Our target is a lysozyme inhibitor LprI N-terminal domain-containing protein from Kushneria.

Target sequence: MKRSLWLLLLSLPATPAPAGDIHELLCTTESGFAERMARDRDARIPLAEELENADEMARRMLRTLEGADEQRYSEADRATLTDRPLAWYSRKYRLVMRLIYTNPEYTGATPGHIAQLYLEQCLAHYRD

Starting minibinder: MSMKEKIREVVAEIENLSPEEKKEKLVEFLEELIEEYEGDPDISPEEKAFRIMHRLEGLDDEGGGLSEREAEIIFEGLDFYLDELEEERERRER

Predicted starting complex, target first:
Amino acid sequence: MKRSLWLLLLSLPATPAPAGDIHELLCTTESGFAERMARDRDARIPLAEELENADEMARRMLRTLEGADEQRYSEADRATLTDRPLAWYSRKYRLVMRLIYTNPEYTGATPGHIAQLYLEQCLAHYRD
Amino acid sequence: MSMKEKIREVVAEIENLSPEEKKEKLVEFLEELIEEYEGDPDISPEEKAFRIMHRLEGLDDEGGGLSEREAEIIFEGLDFYLDELEEERERRER
Repeated sequence: MKRSLWLLLLSLPATPAPAGDIHELLCTTESGFAERMARDRDARIPLAEELENADEMARRMLRTLEGADEQRYSEADRATLTDRPLAWYSRKYRLVMRLIYTNPEYTGATPGHIAQLYLEQCLAHYRD
Repeated sequence: MSMKEKIREVVAEIENLSPEEKKEKLVEFLEELIEEYEGDPDISPEEKAFRIMHRLEGLDDEGGGLSEREAEIIFEGLDFYLDELEEERERRER
């Protein structure tokens, strides 16, 4: 008798993810940061205070890349992004914070819309 | 000349400049860089600056990425460039 739980696991309808593209992980993670930055803006956290979060976001990005599923993302692929210094990511996130808080295209956009825009732009840069 | 080579050249050029001359040089450099690599007139200047930031990430994929000092200077330049855009916007809105 086959166990019904095993058959249920085999029958899960999830579309298989394509073989891992580390830039999709990068862009998806950063779109979440951009959404958080927009939520902080809408909660009226001053930009100067928000900028203090950039180092922690950078550390979180590096932890995410270093902890990424080894079955999907090779060590070589992860290393291409983790060999960058913390300051690279931190400075990038400070610029993104400035854009979200001050750019007229973004100041009226909801956090969810900003996350979508970020993701689309980020992925477009890495697409062949 | 590659983007990396252009960045190394501007970093060397600003070493002996005053803070104000450095700011002017970096803004001018970024305006030229943006026009060369992101010349689509339908894209806002702020979005173009953001796209340049992603292109800087791509330099590491080609090997021998920017040094920490080069990256620091270019990100400082992007801050100056955004400052100029905000000042222009404020002038138009008065």

Every structure and binding outcome here is computed rather than measured.

Round one makes the binder mutations R55K, E57G and F75N. R55 rests on target H125, E57 contacts the target's R84, W88, K92 and Y126, and F75 lies against its W88, R91, K92 and L95. The variant scores far below the starting design, which remains our template. It has no reliable pose, plausibly because it gives up both a salt bridge to K92 and a well-packed ring.

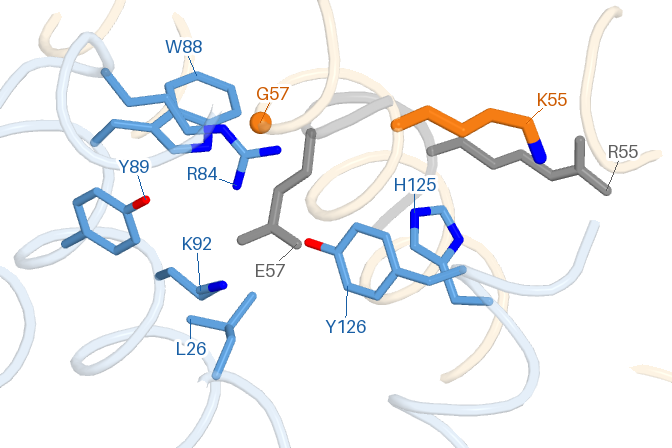
E57G and R55K near target R84, W88, K92 and H125, with old side chains gray, new ones orange and target residues blue. Here and below, any dashes link polar atoms that lie close in one sampled model; only those that persist from model to model count as bonds in the text.

Round two pairs S44D with F50Y. S44 hydrogen-bonds to target E105, and F50 nestles among target V96, L99, Y118 and Q121. Predicted affinity decreases, and the placement becomes uncertain. Aspartate may repel E105, or tyrosine's hydroxyl may fit poorly in a largely nonpolar site.

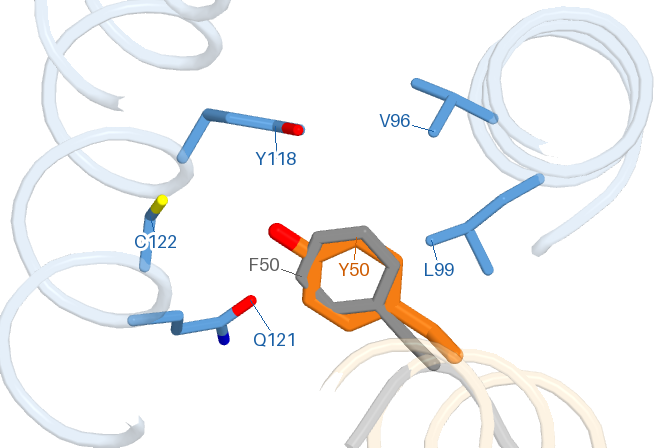
F50Y among target V96, L99, Y118 and Q121.

Round three tries E46K, where the glutamate leans on target N103, and F50E in that same nonpolar site. The modelled interaction gets much weaker, with no convincing pose. Burying a charge in place of a ring is a likely cost.

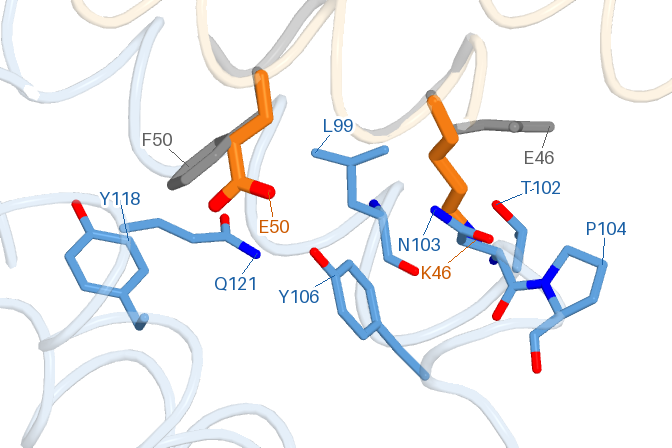
F50E and E46K, laid onto the template's pose, near target L99, N103 and Y118.

Round four combines F50Y with E68Q and L82W. Besides F50's site, this involves target A87, which E68 grazes, and target R98 and L99, which L82 lies against. This design ranks far lower and cannot be placed with confidence. The larger side chains may crowd L99.

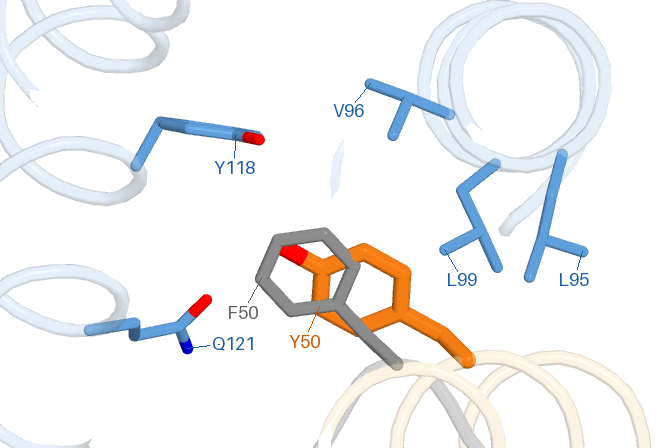
F50Y beside target L95, V96, L99 and Y118.

In round five we have E46D, E72K and D83N. E46 touches target N103, while E72 and D83 form salt bridges with target R91 and R98, respectively. Predicted affinity decreases, and no clear pose emerges. Reversing one charge and removing another probably suits these arginines poorly.

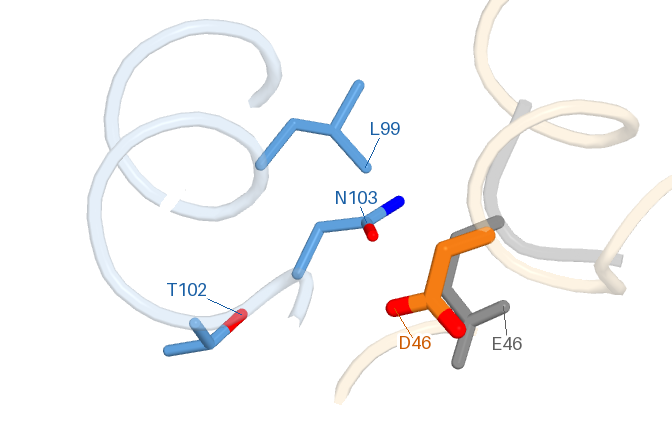
E46D near target L99, T102 and N103.

Round six brings E57R and L82M, replacing the partner of target K92 and the leucine against target R98 and L99. The pair scores below the template, without a dependable pose. An arginine facing target R84 and K92 could well be repelled.

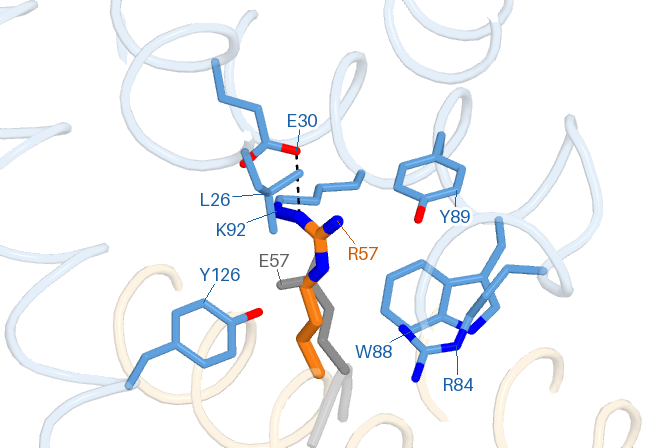
E57R near target E30, R84, W88 and K92.

Round seven tests S44Y and E46L, at the residues touching target E105 and N103. The variant ranks much lower, and its position is unresolved. Perhaps this polar target loop prefers the original polar partners.

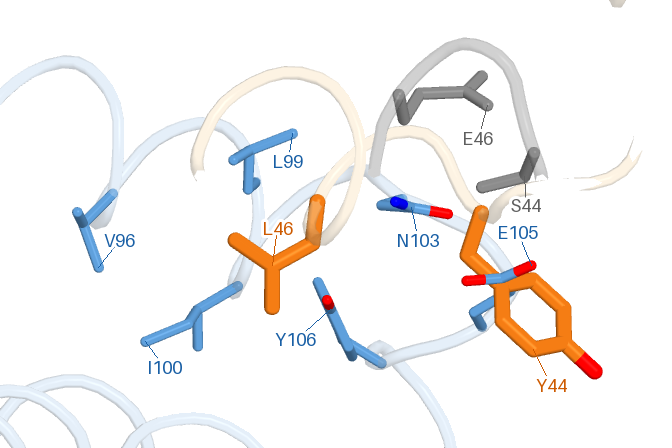
E46L and S44Y, laid onto the template's pose, near target L99, N103 and E105.

Round eight introduces E47N and G58D. E47 hydrogen-bonds to target Q121 but sits near the like charge of target E105, and G58 has no lasting contact. The modelled interaction gets stronger, and this becomes the template. N47 hydrogen-bonds to target Y106, and D58 to target H125. Elsewhere, binder E68 gains a salt bridge to target R91, while F75 slips off target L95. Reduced repulsion or the new bonds could be responsible, and we cannot separate the two mutations.

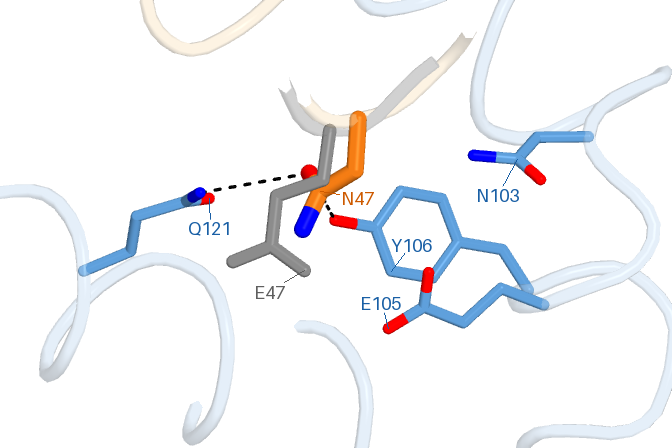
E47N near target E105, Y106 and Q121.

Round nine changes a single residue, with E46R at the contact with target N103. It ranks lower than the new template. The arginine keeps N103 and reaches target P104, and F75 regains target L95, but binder E86 loses its salt bridge to target R98. That distant loss may matter, though the contacts offer no clear explanation.

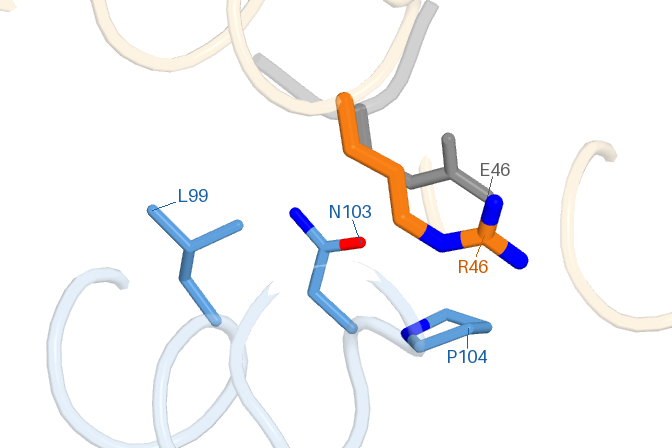
E46R beside target L99, N103 and P104.

Round ten makes R55I and F75M. R55 now only brushes target H125, while F75 presses on target W88, R91 and K92. Predicted affinity decreases sharply, leaving no trustworthy pose. As in round one, both positions change together, but losing the broad aromatic face seems the likelier cause.

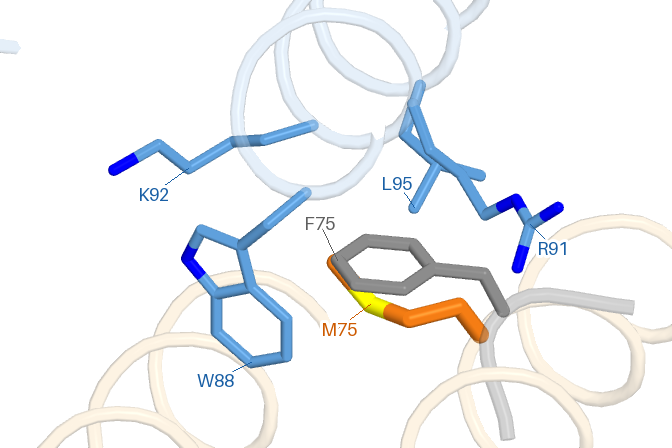
F75M among target W88, R91, K92 and L95.

Round eleven applies D60I and D83Q to acids that pair with target R84 and R98, respectively. The result scores below the template. I60 settles against target W88, Q83 hardly reaches R98, and binder E68 lets go of target R91. The new packing apparently fails to repay the lost salt bridges.

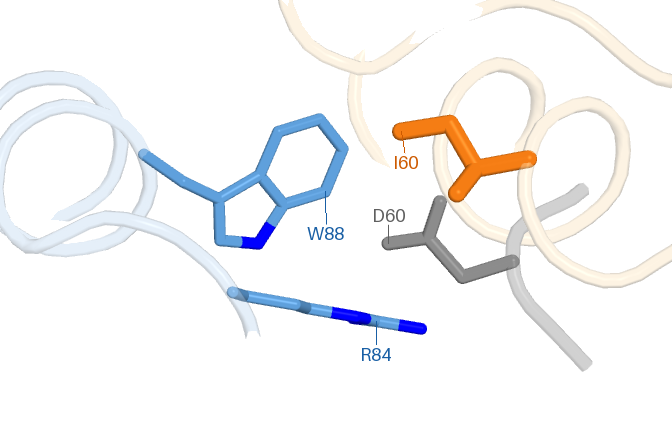
D60I beside target R84 and W88.

Round twelve is E68L, at the glutamate paired with target R91. The modelled interaction gets far weaker, and the pose is no longer certain. Leucine cannot form that salt bridge, but the starting design holds its pose without it, so this is probably not the whole story.

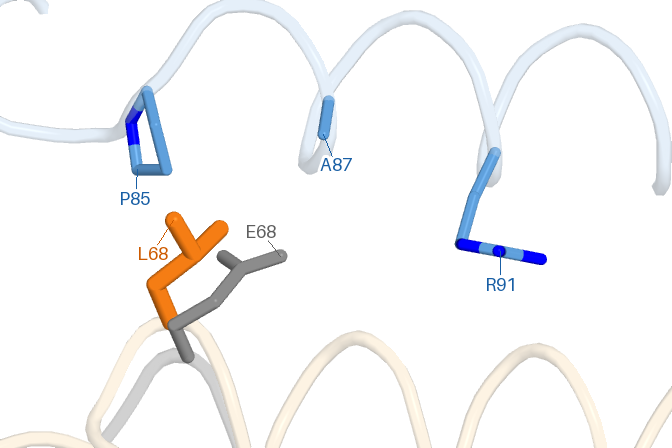
E68L near target P85, A87 and R91.

Round thirteen combines N47E, D60F and A71I. N47 hydrogen-bonds to target Y106, D60 pairs with target R84, and A71 touches target W88. Predicted affinity increases greatly, and we carry all three forward. The restored E47 bonds to target Y106 and Q121, despite the nearby E105. F60 covers target R84, P85 and W88, while I71 reaches target P85, W88 and R91. F75 returns to target L95, and E68's salt bridge disappears. Fuller hydrophobic packing around W88 is a plausible reason, although no mutation is tested alone.

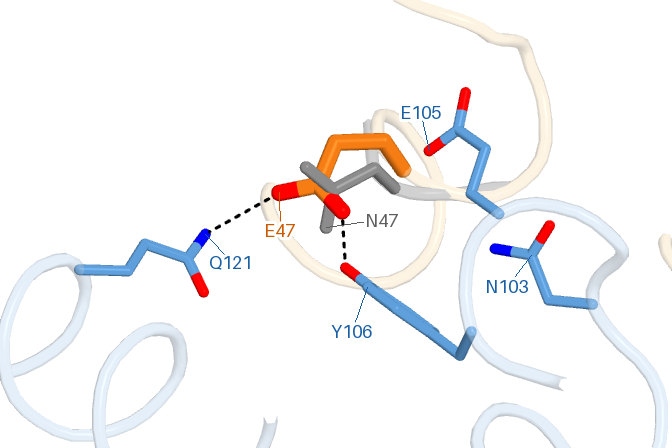
N47E near target E105, Y106 and Q121.

Round fourteen tries S44H and H54S. S44 bonds to target E105, and H54 lies against target C122 and H125, with a backbone hydrogen bond to the latter. The design ranks far lower. H44 meets target N103, S54 scarcely touches H125, and the binder shifts, pulling F50 off target L99 and Q121. Serine may simply be too small to hold this site.

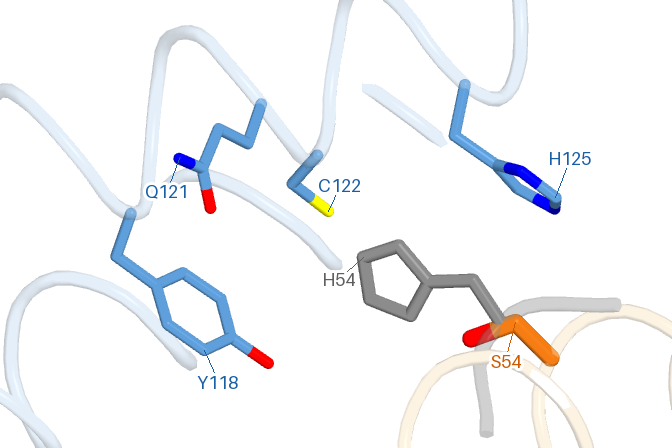
H54S near target Y118, C122 and H125.

Round fifteen makes F50L and E57N. F50 contacts target L99, Y118 and Q121, and E57 forms salt bridges with target R84 and K92. This variant scores well below the template, by a large margin. L50 retains only L99, while N57 hydrogen-bonds to target R84, W88, K92 and Y126 but carries no charge. Reduced packing and lost charge pairing may both contribute.

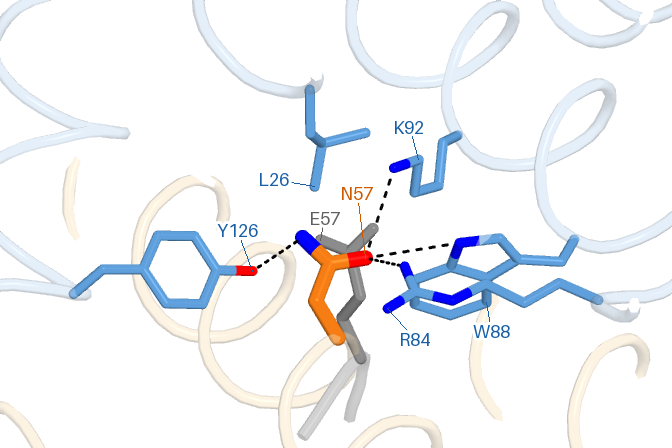
E57N among target R84, W88, K92 and Y126.

Round sixteen is H54W, at the histidine against target C122 and H125. The modelled interaction gets stronger, and the mutation is kept. W54 gives up the backbone hydrogen bond but spans target Y118, C122 and H125, while I71 picks up target A87. The larger ring probably fills this surface better, consistent with what we see for serine.

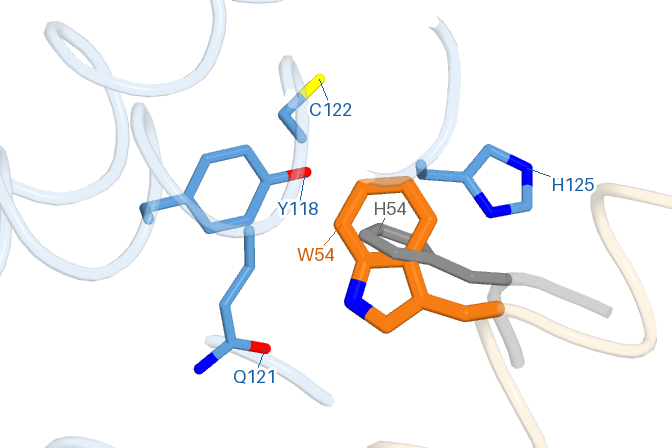
H54W against target Y118, C122 and H125.

That design is the best overall. It differs from the start by H54W, G58D, D60F and A71I, ranks far higher, and has a confidently predicted interface.

Final sequence: MSMKEKIREVVAEIENLSPEEKKEKLVEFLEELIEEYEGDPDISPEEKAFRIMWRLEDLFDEGGGLSEREIEIIFEGLDFYLDELEEERERRER

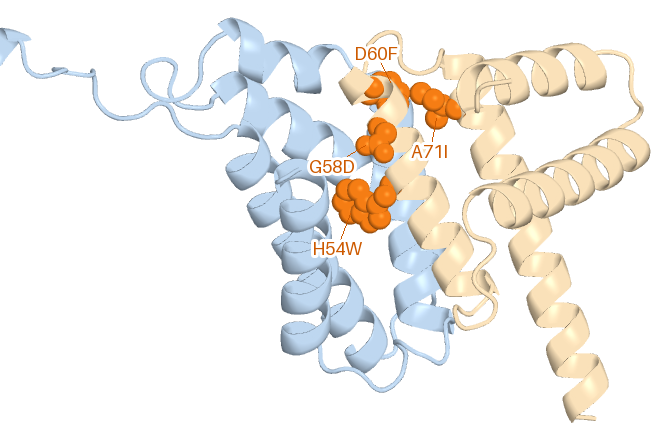
The whole final complex, with the target pale blue, the binder pale orange and side chains that differ from the start as orange spheres.

So what does this target want? The predictions favor large hydrophobic side chains in two areas. Binder F50 and W54 cover the target surface formed by L99, Y118, C122 and H125. Binder F60, I71 and F75 gather around target W88, supported by M53 and L56. The gain from tryptophan at 54 is the only one traced to a single mutation.

Around this packing, the predictions favor acids facing the target's positive charges: binder E57 and D61 at R84, E57 also at K92, E72 and D79 at R91, and D79, D83 and E86 at R98. Polar binder residues handle the edges, with S44 bonding to target E105, E47 to Y106 and D58 to H125.

The predictions argue against arginine at binder position 46 and leucine at 68, each tested alone. On the less direct evidence of combined mutations, they also discourage replacing F50 or F75, shrinking position 54, and removing or reversing the charges at 57, 72 and 83.